Student: The target is a transferase from Streptococcus, possibly just one domain of it: MLGQGTYIAKNVGIITSNHDFQNLAEDQKGKDVIIGKHCRIGMNSVILPGVILGDHTIVGAGAVVTHSFPDGYCIIGGNPARIIKTLDISE

The starting binder is a nanobody, numbered sequentially along its chain: QVQLVESGGGLVQPRGSLRLSCAASGFTFDDYIVSWYRQAPGKEREMVSTIDIPDGDTNYSDSVKGRFTISRDNAKNTVYLHMNSLKPEDTAVYYCNALSLEANPWGQGTQVTVSS

Computed backbone of the complex, before any changes:
Amino acid sequence: MLGQGTYIAKNVGIITSNHDFQNLAEDQKGKDVIIGKHCRIGMNSVILPGVILGDHTIVGAGAVVTHSFPDGYCIIGGNPARIIKTLDISE
Amino acid sequence: QVQLVESGGGLVQPRGSLRLSCAASGFTFDDYIVSWYRQAPGKEREMVSTIDIPDGDTNYSDSVKGRFTISRDNAKNTVYLHMNSLKPEDTAVYYCNALSLEANPWGQGTQVTVSS
């Protein structure tokens, strides 16, 4: 699910399934990834199943997003992705 | 070739000062967040300071706030870390990192040693 005004760069992996190697057929059902409005998802990043990114989240190049940042208004990066900068919501 | 080159590290006495430089080649910092990280032996790499080049916003870890200042010189495509009131616990390899939507290069690091 992608919000209005959101841009996804090249080679982004948005992963909605997770595998249990003992029960692959039963565990192939994924969790939705929810990406809010006006997000920017950088090149070569990977977003894991069930992640929620709030509005105005910027995902830096190469990030591996393993957990949600539902409040948005931030720049995240790294593996695992962490907040690099919070955006000032008063502006 | 996209590169970050750190310089300015060295041996300094406690309460001394150093200025580290991070120069970009093969690209400009125009749309980047540039950060200084440091890693002491046996410890995890930690963020020291950031500067968001488009809007000029800066941030500092609590351990360096008030002693370190990050700045930029856009004409030289260079970011600086001005380190004052240095302590032995500031001894580490300091790394420059730049983050954009397209790339996340790291420098090779420059050693800062604050003698006791």

All structures and outcomes here are computed predictions, not measurements.

Suppose I33A is introduced into the binder's CDR1. What happens to binding?

Tutor: It is predicted to weaken sharply. I33 packs against the target's I75 and I84, and with alanine there is no reliable bound pose. Alanine is probably too short to cover that hydrophobic patch.

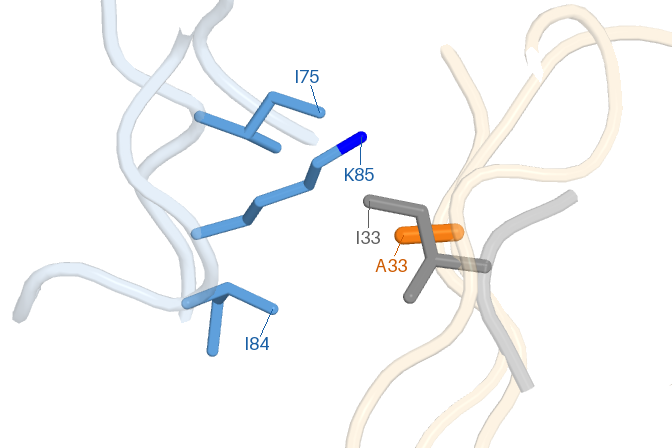
I33A beside target I75, I84 and K85, with the old side chain gray, the new one orange and target residues blue. Each close-up shows one of several predicted models, with close polar atoms joined by dashes; only those that persist from model to model count as bonds in the text.

Student: Is S100K, in CDR3, worth synthesizing for tighter binding?

Tutor: No, it is expected to bind far worse. S100 makes a backbone-to-backbone hydrogen bond with target A61, and the mutant cannot be placed with confidence. Lysine has the same backbone, so the contacts leave the cause unclear.

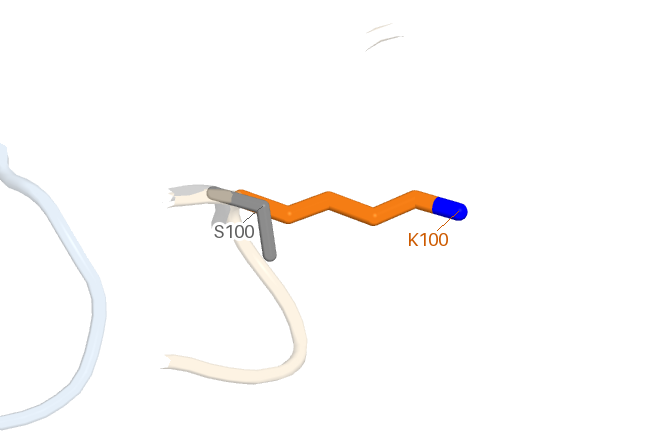
S100K, with no target residue close enough to be drawn.

Student: Does E102Y, also in CDR3, hold the target more tightly?

Tutor: Seemingly not; its predicted grip stays similar. Glutamate and tyrosine both rest against target M43, so neither the charge nor the ring appears decisive.

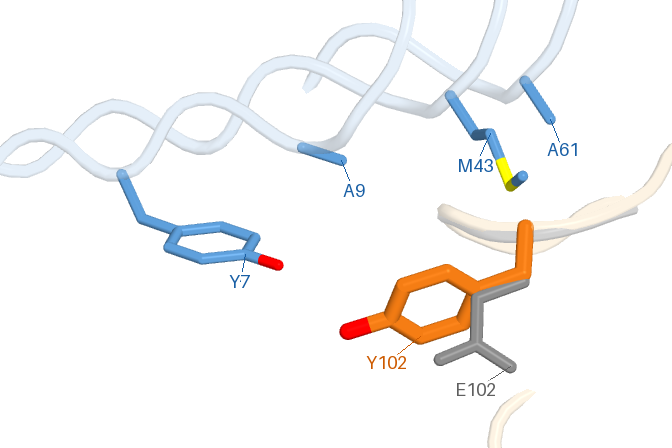
E102Y with target Y7, A9, M43 and A61.

Student: What if P54R goes into CDR2?

Tutor: Predicted binding improves, making this the best design so far. Proline has no stable contact with the target, while arginine grazes its I75. So light a touch hardly explains the gain; replacing the rigid proline may also let the loop settle differently.

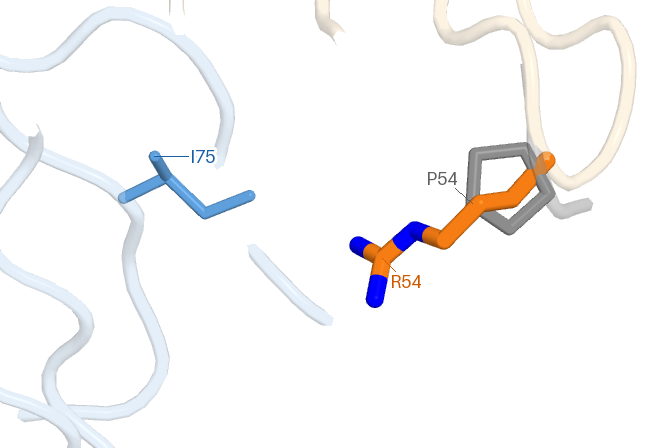
P54R near target I75.

Student: Building on P54R, is L99R in CDR3 worth making?

Tutor: No, modelled binding is far worse. L99 lies against target G60, whereas arginine yields no convincing complex. Glycine's lack of a side chain allows a close approach, which probably suits leucine better than a long, charged group that needs solvation.

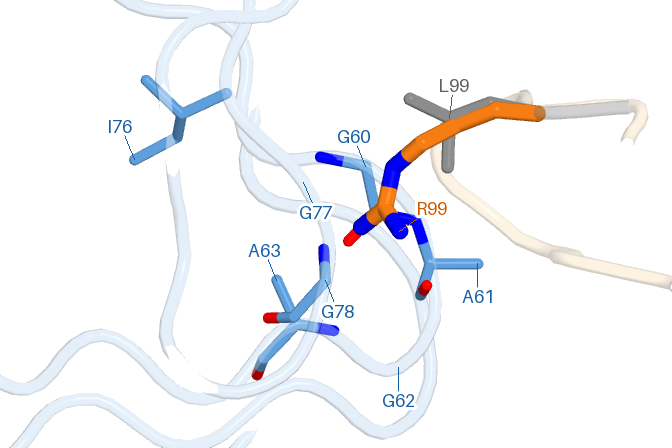
L99R laid onto the earlier design's pose, with target G60, A61, G62, A63, I76, G77 and G78.

Student: Does D55K in CDR2 tighten the hold?

Tutor: The predicted hold is about the same. A salt bridge to target K85 gives way to neighbouring positive charges, and binder I33 and D57 stop packing on that lysine. This tolerance suggests the bridge is dispensable, perhaps because binder D52 and D57 also offer negative charge.

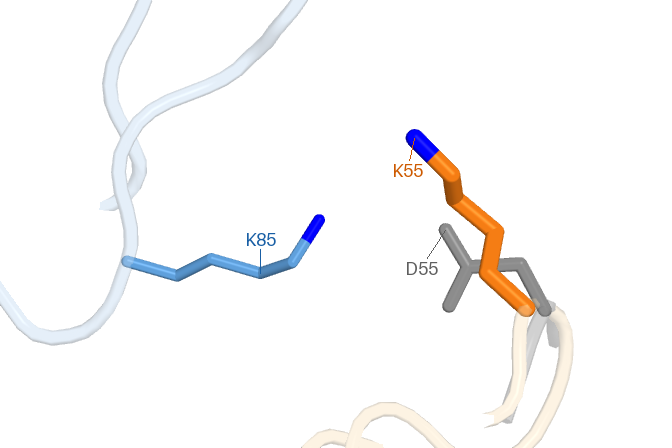
D55K beside target K85.

Student: Suppose CDR3 carries L101F. What happens?

Tutor: Binding is expected to weaken. Leucine packs on target R40 and G42, with a backbone hydrogen bond to M43. Phenylalanine keeps that bond and the R40 contact but trades G42 for I58. The flat ring may fit this spot less snugly.

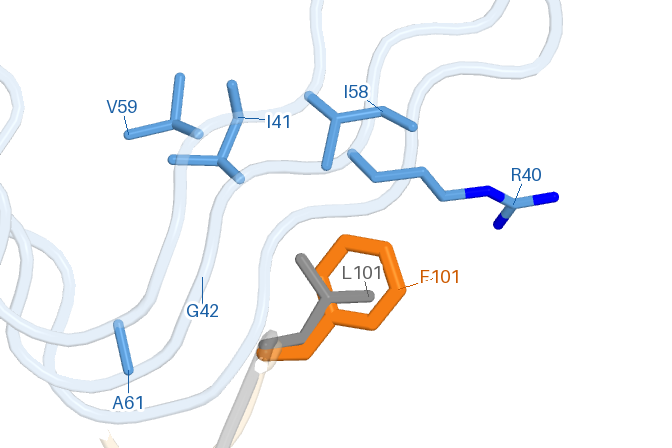
L101F with target R40, I41, G42, I58, V59 and A61.

Student: Would D55N be worth synthesizing?

Tutor: Probably not; predicted binding looks unchanged. Neutral asparagine only brushes target K85 where aspartate forms a salt bridge, and binder D57 now sits near the similarly charged target E91. Again, the charge at 55 seems optional.

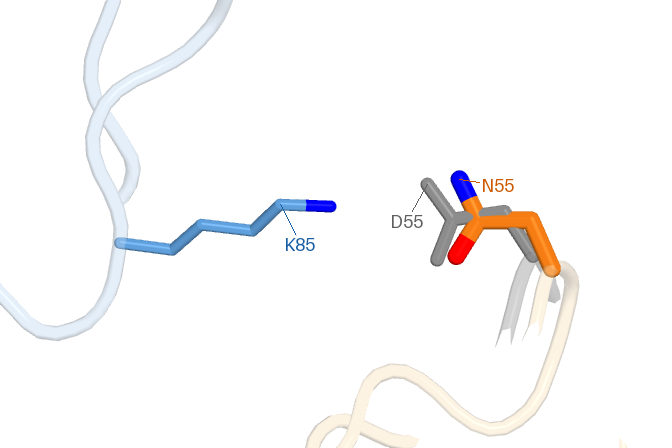
D55N beside target K85.

Student: Does N104I in CDR3 grip more tightly?

Tutor: No, its predicted grip loosens greatly. N104 just skims target A61, and isoleucine leaves the binder without a credible pose. That faint original contact does not account for such a large loss.

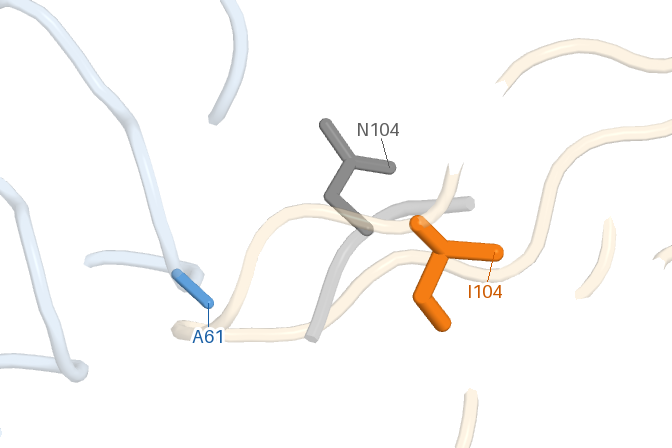
N104I laid onto the earlier design's pose, near target A61.

Student: And what would N104S do?

Tutor: Little changes in the prediction. Serine touches target A61 as lightly as asparagine does, suggesting that the amide contributes little.

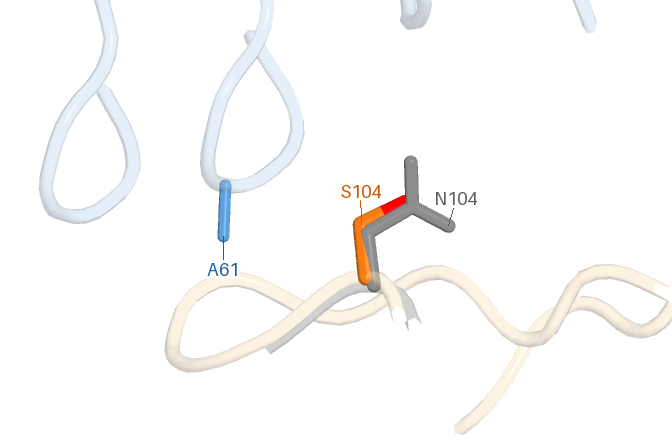
N104S near target A61.

Student: Is D57E, in CDR2, worth making?

Tutor: Probably not, as computed binding stays level. Both acids pack on target K85 and form a salt bridge with it. The flexible lysine can presumably accommodate glutamate's extra length.

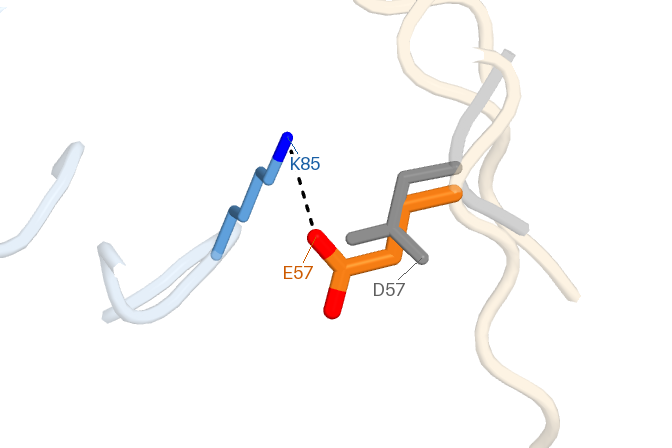
D57E beside target K85.

Student: Does N104V hold on more firmly?

Tutor: Seemingly not; modelled binding is similar. Valine packs on target A61 where asparagine only skims it, and binder Y32 gains contact with target I58, without a clear benefit. Since valine is tolerated, isoleucine's trouble may be its extra length rather than its branching or hydrophobicity.

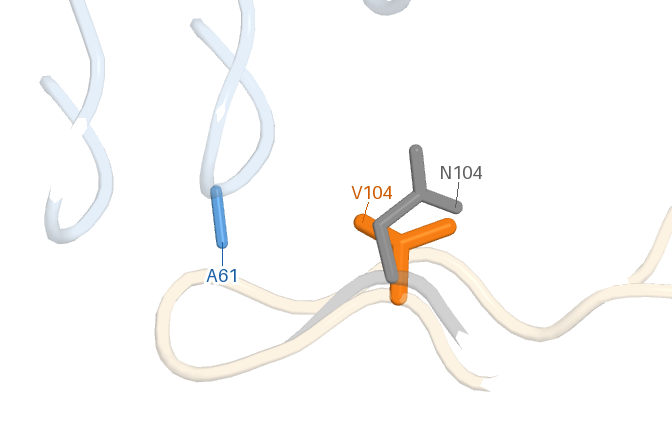
N104V near target A61.

Student: Suppose we introduce D55W. What follows?

Tutor: Predicted binding falls steeply. The aspartate that pairs with target K85 is gone, and no dependable pose emerges. Lysine and asparagine give up that bridge harmlessly, so tryptophan's bulky, hydrophobic ring is the likelier problem.

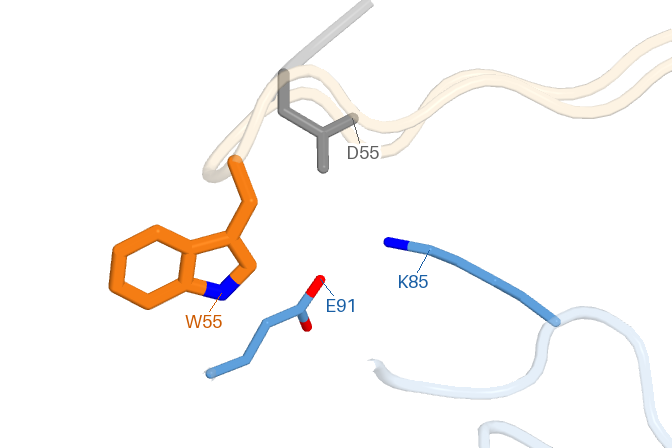
D55W with target K85 and E91.

Student: Is L101G worth synthesizing?

Tutor: No, it is predicted to bind far worse, with no well-defined complex. Glycine removes the side chain that packs on target R40 and G42, and its flexibility may also unsettle the backbone hydrogen bond to target M43.

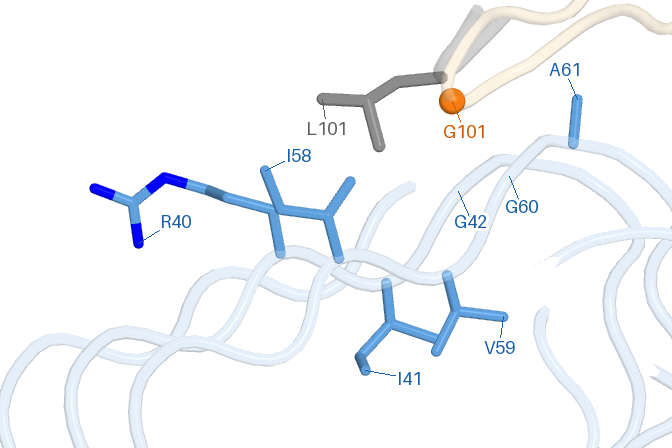
L101G with target R40, I41, G42, I58, V59, G60 and A61.

Student: Does I33Y strengthen the grip?

Tutor: No, the expected grip is much weaker. In the best design so far, I33 nestles against target I75, I84 and K85; tyrosine gives no trustworthy pose. Taken with alanine, this suggests a space that needs filling but cannot take a large ring with a polar tip.

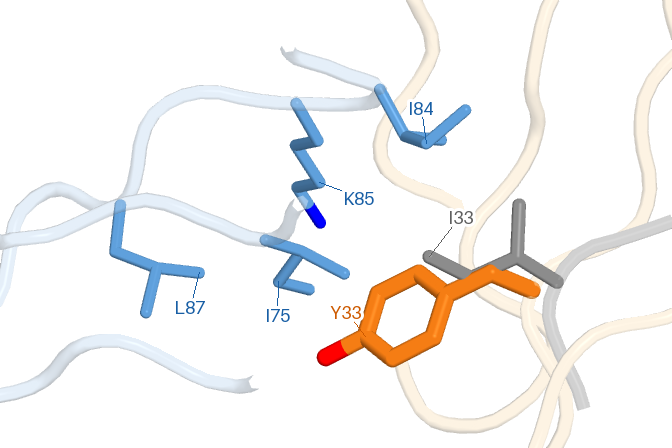
I33Y with target I75, I84, K85 and L87.

Student: What happens with L101Q?

Tutor: Binding is predicted to weaken. Like phenylalanine, glutamine retains the contact with target R40 and the backbone bond to M43, but touches I58 instead of G42. A polar and an aromatic replacement shift alike, so leucine's particular shape probably matters.

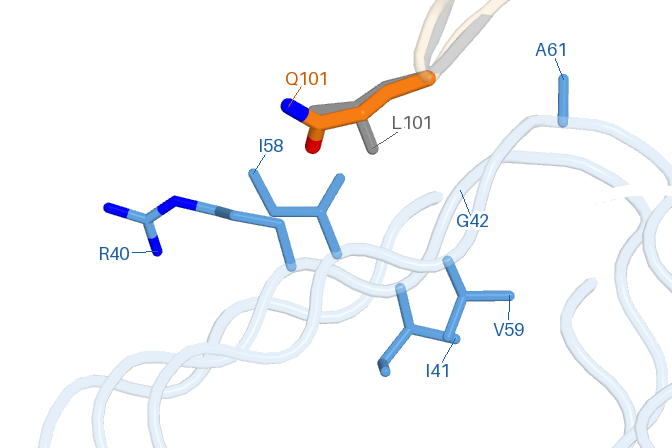
L101Q with target R40, I41, G42, I58, V59 and A61.

Student: Is T50Y, in CDR2, worth making?

Tutor: Yes, it is predicted to bind better, and joins P54R in the best design so far. Threonine makes no lasting contact with the target, while tyrosine reaches its K85. The ring plausibly lies along the lysine's hydrocarbon stem, adding packing to the nearby salt bridges.

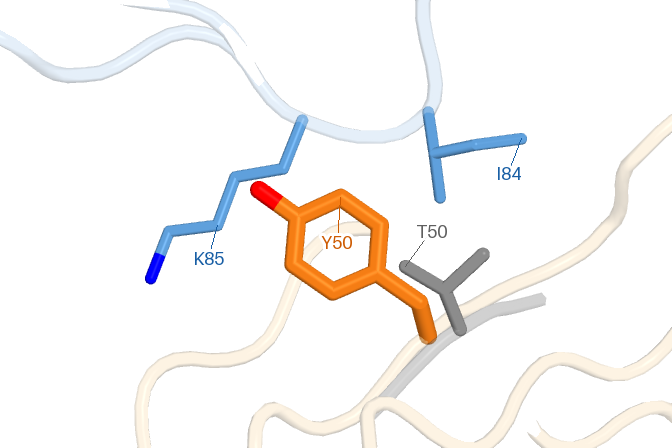
T50Y with target I84 and K85.

Student: On that background, does I33L hold on more tightly?

Tutor: Seemingly yes; predicted binding improves, so the mutation stays. Leucine keeps isoleucine's contacts with target I75, I84 and K85, and binder L99 now packs on I75 too. The same size with different branching may let these hydrophobic groups settle together better.

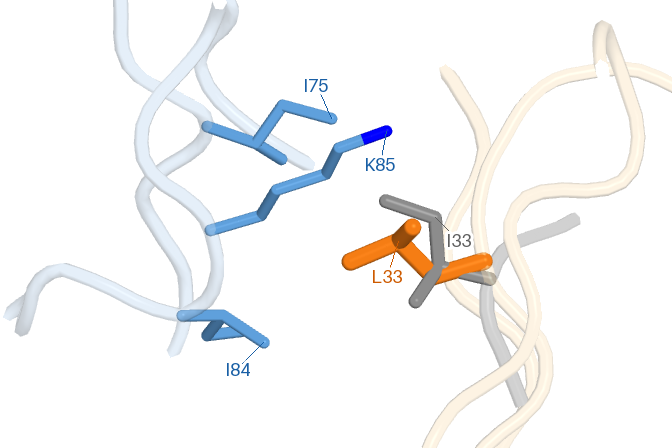
I33L with target I75, I84 and K85.

Student: Which design is best overall?

Tutor: The one combining I33L, T50Y and P54R. It is predicted to bind far better than the start, though its modelled interface is only moderately certain. Its sequence is: QVQLVESGGGLVQPRGSLRLSCAASGFTFDDYLVSWYRQAPGKEREMVSYIDIRDGDTNYSDSVKGRFTISRDNAKNTVYLHMNSLKPEDTAVYYCNALSLEANPWGQGTQVTVSS

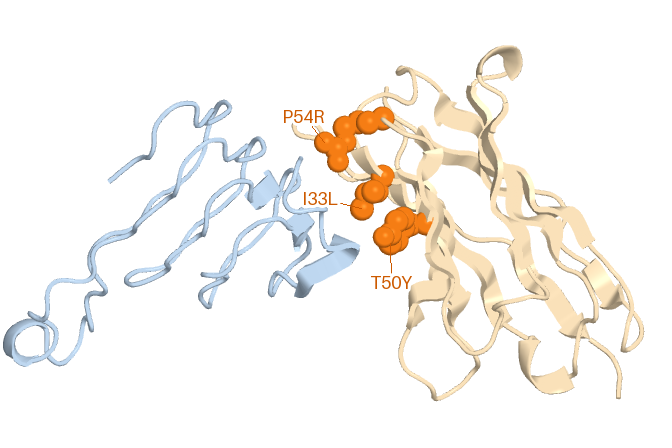
The whole final complex, with the target pale blue, the binder pale orange and side chains that differ from the start as orange spheres.

Student: So what does this target want from a binder?

Tutor: The predictions favor close-fitting hydrophobic contact on the target's strands around I75, I84 and K85. That means a medium aliphatic side chain at binder position 33, preferably leucine, and tyrosine at 50, which in the final model covers target I84 as well as K85. Binder M47 also meets target I84, and Y32 meets I58.

Binder D52, D55 and D57 form salt bridges with target K85, although 55 can give up its charge and 57 accepts glutamate. Arginine is favored over proline at 54, for unclear reasons, since it ends up near that positive lysine.

In CDR3, the predictions favor keeping L99 against target G60 and I75, S100 with its backbone bond to target A61, and L101 against target Y7, R40 and G42 with its backbone bond to M43. Binder position 102 accepts tyrosine and 104 accepts serine or valine, without gain.

They argue against alanine or tyrosine at 33, tryptophan at 55, long positive side chains at 99 or 100, isoleucine at 104, and phenylalanine, glutamine or especially glycine at 101.